The target is a PqqD family protein from the Terrabacteria group, possibly a single domain of it.

Target sequence: MVSMRVSLPADVLVRRLKTESVLLSLRSEQYFGLDAVGTRMWEVLTTSESVEAACTLLLGEYDVEAAVLRQDALNLIAELVRHGLLETSDE

Starting nanobody (VHH), numbered sequentially along the chain: QVQLVESGGGLVQAGGSLRLSCAASGSNFSLYVAGWYRQAPGKQRELVAAINPYGNINYADSVKGRFTLSRDNAKNTVYLQMNSLKPEDTAVYYCNVHRGIYYWGQGTQVTVSS

Predicted complex (target, then binder):
């Protein structure tokens, strides 16, 4: 986890709707919605140097146990990767 | 990933009642925001009612006092009790749950005749 980085694939479009998001996979032509928490986690994950760095930042934004936040982040990553909406890499 | 199965829709006369059920599978349901949206022909999908993991419930103004949302975490099921139904309540009702990602049911038709 701590050394893992995520990135947005080139074939995914993101439309922000206030605090929520819609992600479109150009490959599958399917839409996927993120709620406000999911949108913020996605933003921080895709702009941080690592998943660990992203979780550290998110812990400052949300009143939640660190283990819960990390599991939520990993679950989000796993679901978005499964749908082709994120890519992962190791450093 | 979460799969949702709705039931309880149908045809009812104005003033009548229906109870919608939505059973969720795949994840610990108590951690999700769960509820119902509806979409009438030619209209945008709108929130009807939602319950968060802390038990706080939000209702659309148009249904307050007539609809009651409840959740049974042991059965991973959310219920919408709809009383004093009006023709304006006619719509496809969609079960929705989310925790980061939105998951939707296929919808159940509710038709309220005058």
């Amino acid at each position: 986890m701590v050394s893992m980085r995520v990135s947005l694939p080139a074939d995914v479009l993101v439309r922000r709707l206030k605090t929520e998001s819609v992600l479109l996979s150009l490959r599958s032509e399917q839409y996927f919605g993120l709620d406000a928490v999911g949108t913020r986690m996605w933003e921080v994950l895709t702009t941080s140097e690592s998943v660990e760095a992203a979780c550290t930042l998110l812990l400052g934004e949300y009143d939640v146990e660190a283990a819960v936040l990390r599991q939520d982040a990993l679950n989000l990553i796993a679901e978005l990767v499964r749908h082709g909406l994120l890519e992962t890499s190791d450093e | 990933q979460v799969q949702l199965v709705e039931s309880g829709g149908g045809l009812v006369q104005a003033g009548g009642s229906l109870r919608l059920s939505c059973a969720a599978s795949g994840s610990n349901f108590s951690l999700y925001v769960a509820g119902w949206y509806r979409q009438a022909p030619g209209k945008q999908r709108e929130l009807v009612a939602a319950i968060n993991p802390y038990g706080n419930i939000n209702y659309a103004d148009s249904v307050k006092g007539r609809f009651t949302l409840s959740r049974d975490n042991a059965k991973n099921t959310v219920y919408l009790q709809m009383n004093s139904l009006k023709p304006e309540d006619t719509a496809v009702y969609y079960c929705n749950v989310h925790r980061g990602i939105y998951y939707w049911g296929q919808g159940t038709q509710v038709t309220v005749s005058s």

Every structure and binding outcome here comes from prediction, not measurement.

## Candidate 1

The binder's CDR3 received I101→R + Y102→F. I101 had rested against target L76 and E79. Y102 had lain along target E20, G33, L34 and D35, hydrogen-bonding to E20 and, backbone to backbone, to G33. If these edits were made, binding would probably be compromised. No reliable pose emerged, though a charge beside target L76 and the missing tyrosine hydroxyl were both plausible costs.

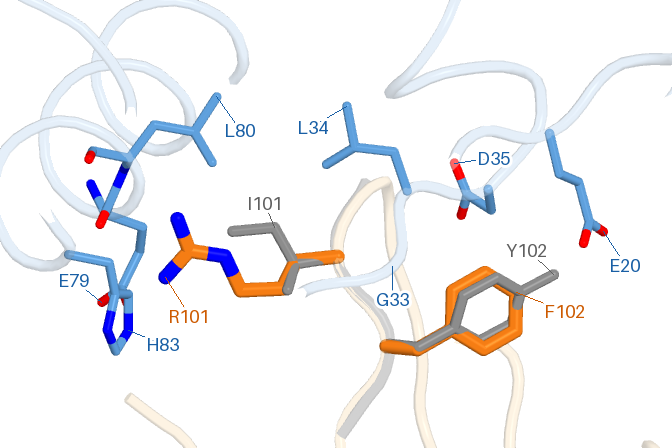
I101→R + Y102→F overlaid on the incumbent's pose near target E20, G33 and E79, with old side chains gray, new ones orange and target residues blue. Each close-up shows one of several predicted models, with close polar atoms joined by dashes; the description keeps to bonds found in a majority of the models.

## Candidate 2

G100→F + Y102→E replaced a glycine whose backbone hydrogen-bonded to target D35, and the tyrosine bonded to target E20. The predicted consequence was weaker binding. The model could not place the binder with confidence; glutamate may have been repelled by the acidic E20 and D35.

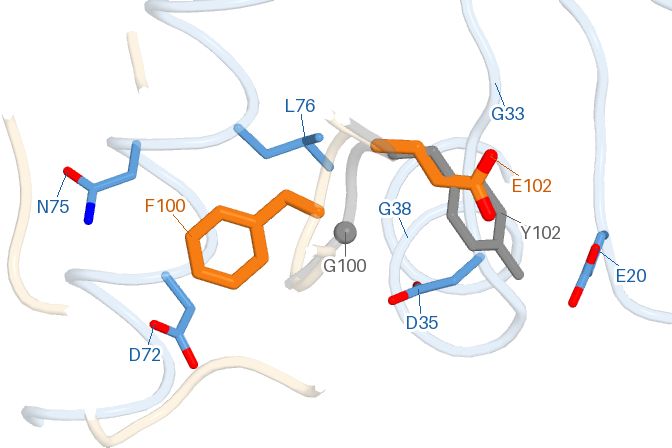
G100→F + Y102→E overlaid on the incumbent's pose near target E20, D35 and L76.

## Candidate 3

Y102→N + Y103→F changed the tyrosine lying along target G33 to D35 and its neighbor, which only grazed target E79. Per the model, the pair probably lowered affinity. The pose was uncertain, but small, polar asparagine would offer less surface to the target's strand.

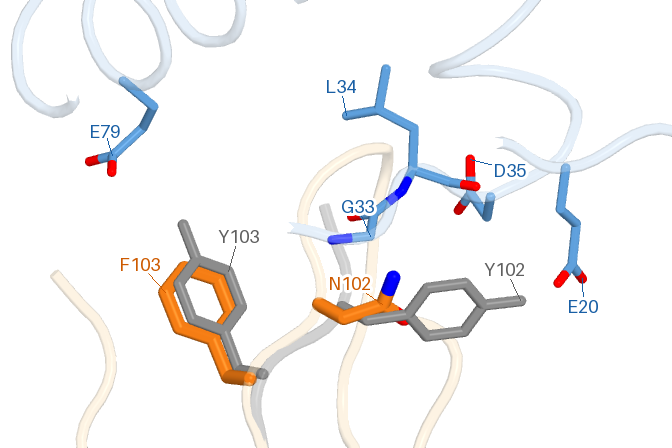
Y102→N + Y103→F overlaid on the incumbent's pose near target G33, L34 and E79.

## Candidate 4

Y102→R + Y103→N removed the same two tyrosines, one bonded to target E20 and one brushing target E79. With these edits, binding would probably suffer. No dependable pose was found, so nothing showed that arginine could exploit the nearby acids.

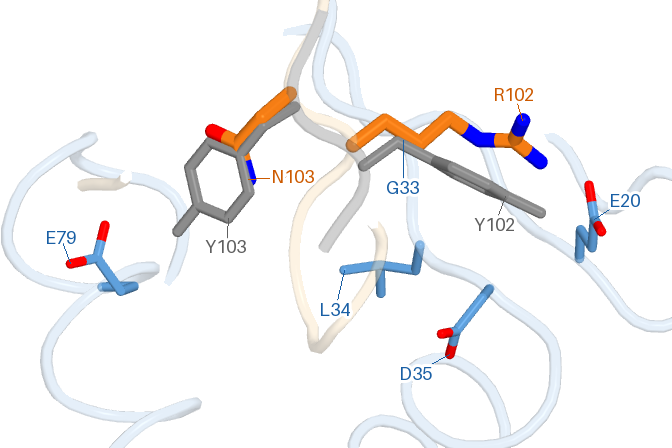
Y102→R + Y103→N overlaid on the incumbent's pose near target E20, D35 and E79.

## Candidate 5

R99→Y + Y102→T replaced an arginine salt-bridged to target D72, along with the tyrosine on the target's strand. The modelled result was poorer binding. Two side-chain interactions were given up at once, and without a trustworthy pose neither loss could be singled out.

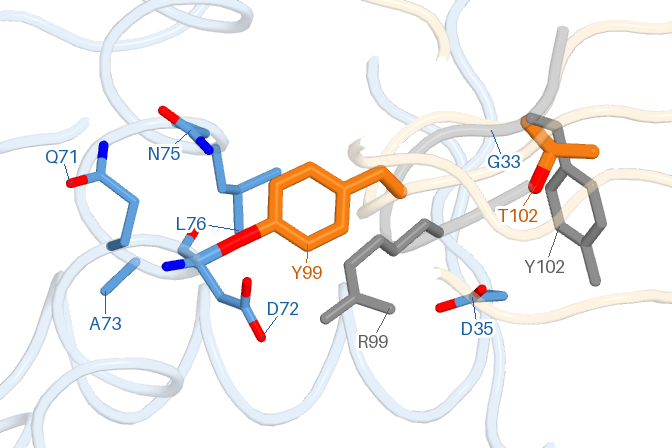
R99→Y + Y102→T with target G33, D35 and D72.

## Candidate 6

I101→Q + Y102→T altered the residues touching target L76 and E79 on one side and target G33 to D35 on the other. According to the model, affinity probably fell. The binder's placement was unresolved; two polar side chains may have covered these partly nonpolar surfaces poorly.

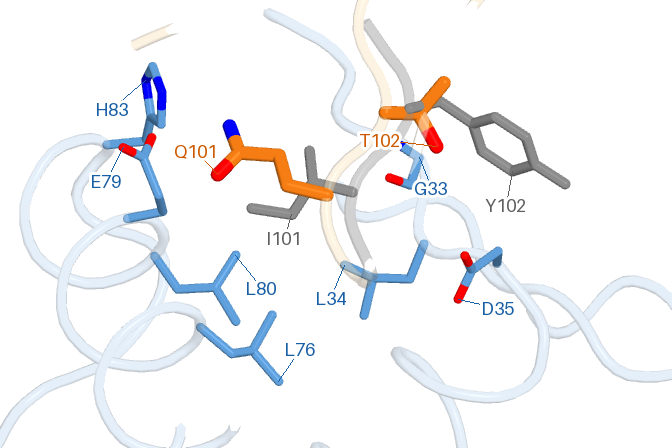
I101→Q + Y102→T overlaid on the incumbent's pose near target L34, L76 and E79.

## Candidate 7

G100→D + Y102→H changed the two residues whose backbones bonded to target D35 and G33. Binding would probably be impaired by this pair. There was no firm pose, though aspartate would bring negative charge close to target D35 and D72.

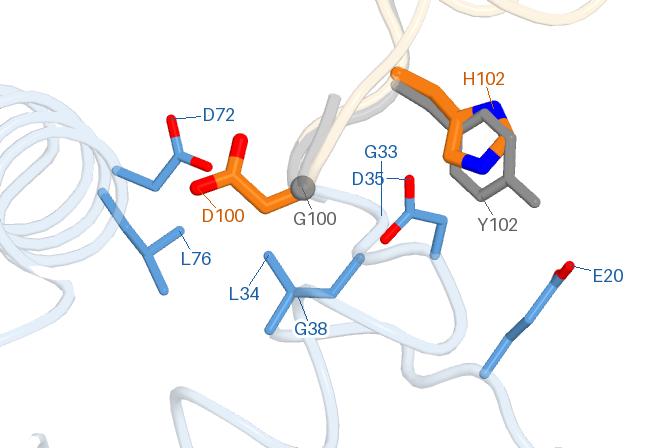
G100→D + Y102→H overlaid on the incumbent's pose near target G33, D35 and D72.

## Candidate 8

N28→G + Y102→I combined a CDR1 position that had no steady target contact with the tyrosine bonded to target E20 and G33. The predicted consequence was better binding, and this candidate became the incumbent.

I102 kept the backbone bond to G33 and lay against target G33, L34 and D35, while G28 made no lasting contact. The E20 hydrogen bond was gone, as was a backbone bond from binder Q1 to target E79, so neither appeared essential. Isoleucine is nonpolar and favors an extended backbone, which may suit pairing with a strand, although a contribution from G28 could not be excluded.

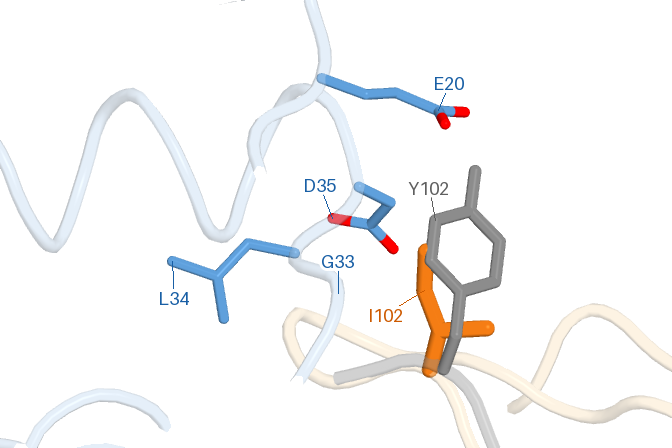
Y102→I with target E20, G33, L34 and D35.

## Candidate 9

R99→V + Y103→N removed the salt bridge to target D72 and the light touch on target E79. Per the model, affinity probably dropped sharply. No credible pose remained. Valine may have been too short to offer D72 anything in place of the bridge, but N103 could also have been responsible.

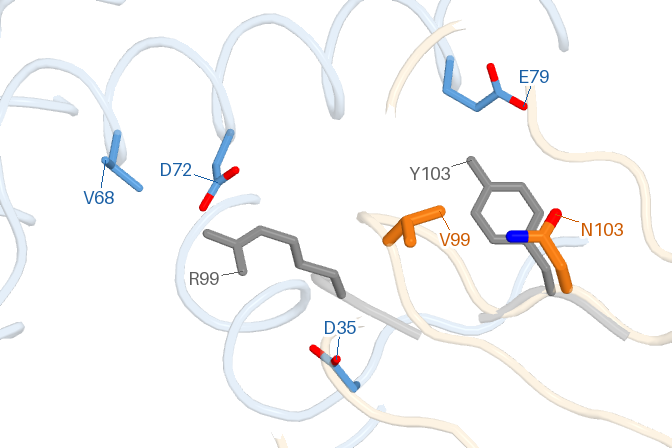
R99→V + Y103→N overlaid on the incumbent's pose near target D72 and E79.

## Candidate 10

L31→R + G100→I changed a CDR1 leucine with no regular target contact and the glycine that held target D35 through its backbone. With these edits, binding would probably improve, and both were carried forward.

I100 preserved the D35 bonds and added contacts with target G38, M41, D72 and L76. It likely filled a largely nonpolar space between the target's helices that glycine had left empty. R31 had no steady partner, so the contacts pointed to I100, though the edits were not tested separately.

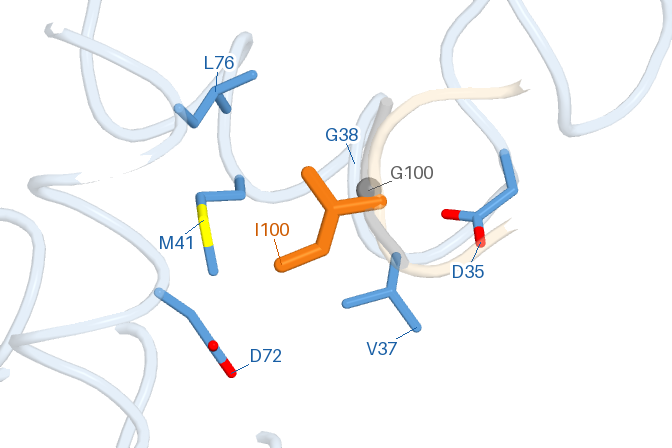
G100→I with target D35, G38, M41, D72 and L76.

## Candidate 11

V33→T + R99→F replaced a binder CDR1 valine that made no persistent contact and the arginine paired with target D72. The modelled effect was stronger binding, making this the incumbent.

F99 lay against D72, and T33 made no steady contact. In this design binder R31 formed a salt bridge to D72, so the ring may have added surface while R31 supplied the charge. The incumbent also showed I100 touching target V37, I101 touching target F32, I102 touching target E20, and the Q1 backbone bond to target E79.

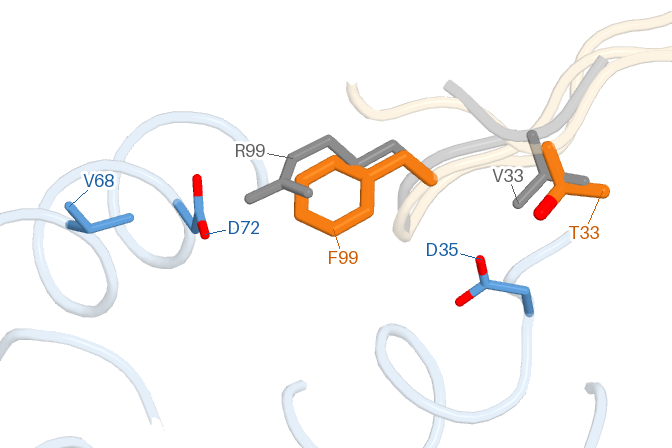
V33→T + R99→F with target D35, V68 and D72.

## Candidate 12

I101→V + I102→L altered the isoleucine against target F32, L76 and E79 and the one along target E20 and G33 to D35. The model suggested a large loss of affinity. It gave no reliable pose. Both edits were conservative, hinting that length at 101 or branching at 102 mattered beyond hydrophobicity alone.

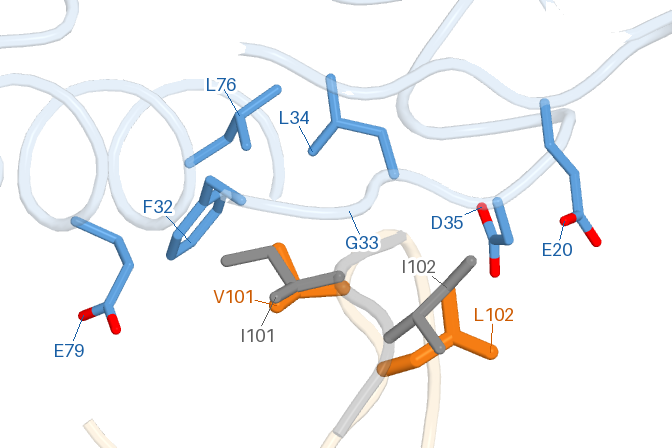
I101→V + I102→L with target F32, G33, L34 and L76.

## Candidate 13

F99→R + I102→S replaced the ring against target D72 and the isoleucine paired with target G33. If made, these edits would probably weaken binding greatly.

The pose shifted. R99 formed salt bridges with target D35 and D72 and a backbone bond with D35, but S102 had no stable contact. The binder's R31 bridge to D72 and Q1 bond to target E79 also disappeared. The new charge pairs apparently could not make up for leaving the target's strand.

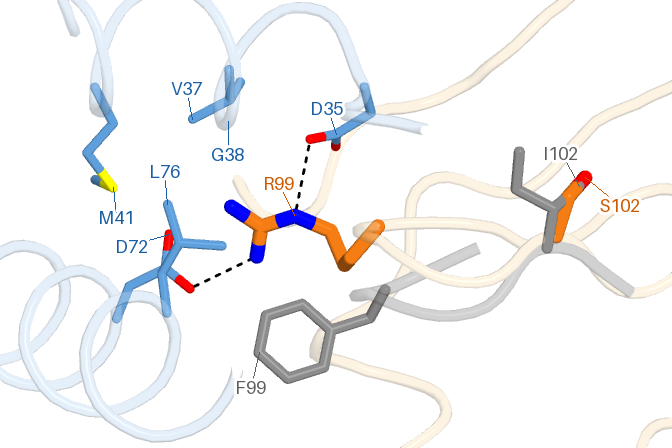
F99→R + I102→S near target D35, D72 and L76, with the incumbent laid onto the new pose.

## Candidate 14

F99→L + I102→M put other nonpolar side chains at the contacts with target D72 and the target's strand. The predicted consequence was much weaker binding. No pose was convincing; losing the flat ring or the more rigid isoleucine may have loosened the fit.

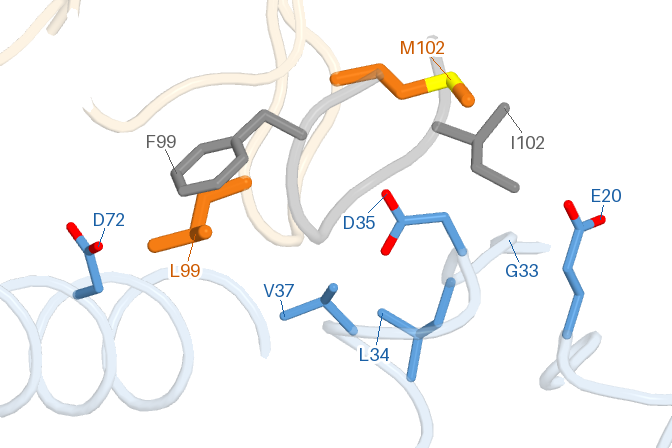
F99→L + I102→M with target G33, L34, D35 and D72.

## Candidate 15

R31→G + I100→T removed the salt bridge to target D72 and the isoleucine seated among target V37, G38, M41, D72 and L76. Per the model, affinity probably fell steeply. The binder had no dependable placement. Threonine kept the branching but put a hydroxyl into a largely nonpolar site, a likely cost that could not be separated from the lost bridge.

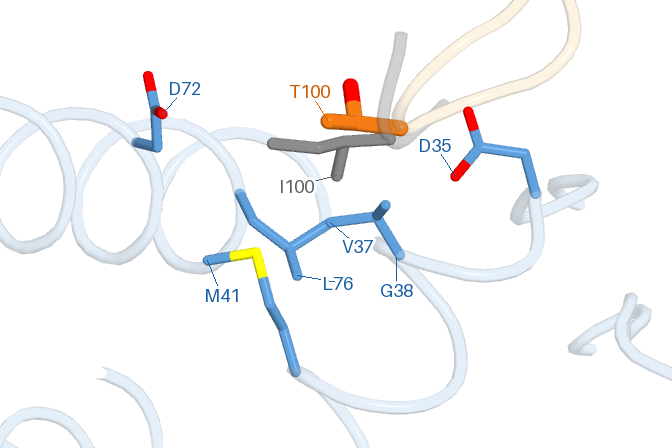
I100→T overlaid on the incumbent's pose near target V37, M41, D72 and L76.

## Candidate 16

F99→R + I100→G restored two starting residues, replacing the ring on target D72 and the isoleucine between the target's helices. Binding would probably be severely compromised.

R99 bridged to D72 and G100 kept the backbone bonds to target D35, but the side-chain contacts at 100 vanished, as did binder Q1's bond to target E79. Those polar interactions seemed a poor substitute for filling the site.

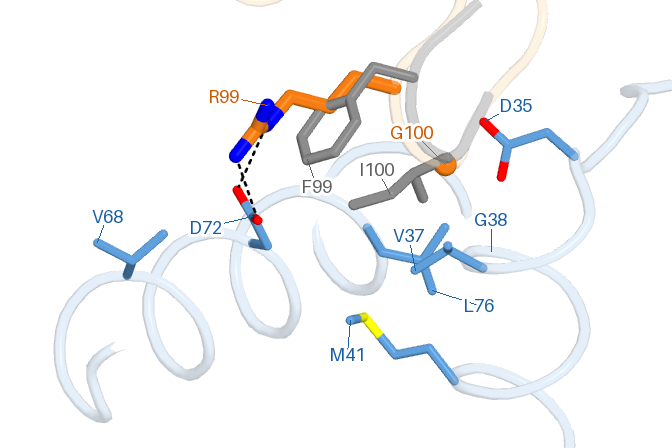
F99→R + I100→G with target D35, M41, D72 and L76.

## Candidate 17

I101→V + I102→T shortened the side chains against target F32, L76 and E79 and along the target's strand. The modelled outcome was far poorer binding, with an uncertain pose. Threonine is branched like isoleucine, so branching at 102 was not enough in this pairing. V101, shared with candidate 12, may have contributed to both results.

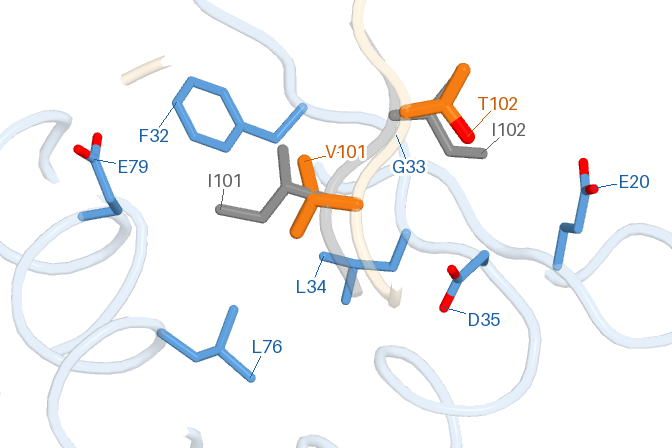
I101→V + I102→T overlaid on the incumbent's pose near target F32, L34 and L76.

## Candidate 18

I100→G + I102→Y returned the isoleucines by target M41 and target L34 to their starting identities. The model indicated that affinity probably declined substantially.

Y102 regained its hydrogen bond to target E20, and the backbone bonds to target G33 and D35 held. Binder Y103 gained a bond to target E79, while I101 traded target F32 for L80. As in candidate 16, added polar bonds apparently failed to offset the vacant site at 100.

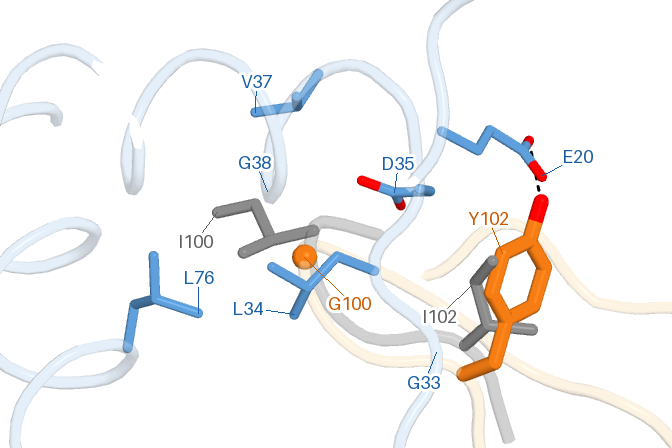
I100→G + I102→Y with target E20, G33, D35 and L76.

## Candidate 19

F99→W + I102→S enlarged the ring against target D72 and shrank the side chain along target G33 to D35. With this pair, binding would probably be much weaker. No pose could be trusted. Serine had also featured in candidate 13, making it a suspect and leaving tryptophan's own effect unknown.

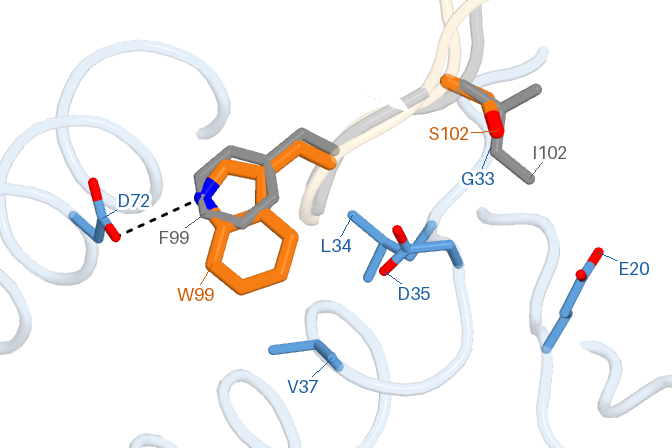
F99→W + I102→S with target G33, L34, D35 and D72.

## The final design and what the target wants

The best design was candidate 11, carrying N28→G + L31→R + V33→T + R99→F + G100→I + Y102→I. It was predicted to bind far better than the start, with moderate confidence in its interface.

Final sequence: QVQLVESGGGLVQAGGSLRLSCAASGSGFSRYTAGWYRQAPGKQRELVAAINPYGNINYADSVKGRFTLSRDNAKNTVYLQMNSLKPEDTAVYYCNVHFIIIYWGQGTQVTVSS

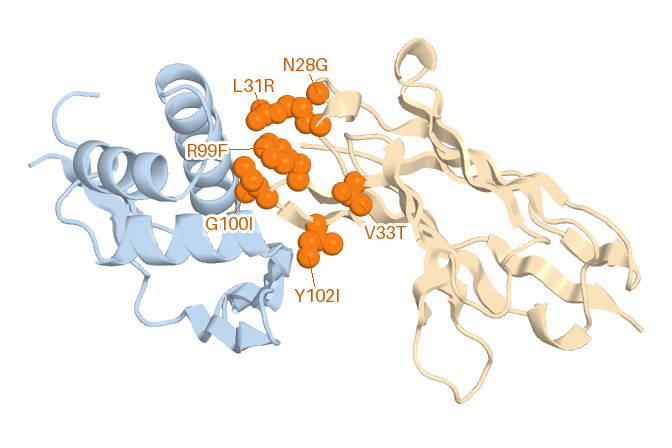
The final complex, with the target pale blue, the binder pale orange and side chains that differ from the start as orange spheres.

The predictions favored a CDR3 held by backbone bonds from binder 100 to target D35 and from binder 102 to target G33, with three consecutive isoleucines supplying the side-chain fit. I100 filled the site by target V37, G38, M41 and L76, I101 covered target F32, L76 and E79, and I102 followed the target's strand. Around them, the favored arrangement had F99 against target D72 and R31 providing its salt bridge. Binder H98 bonded to target D35 and Q1 to target E79, though neither was edited.

The predictions disfavored designs with small or polar residues at 100 to 102, acids near target E20, D35 and D72, or polar bonds gained at the expense of nonpolar contact. Even designs with valine at 101 or with leucine or methionine at 102 fared poorly. Because every candidate carried two edits, these preferences were inferred from combinations, and no single residue's effect was isolated.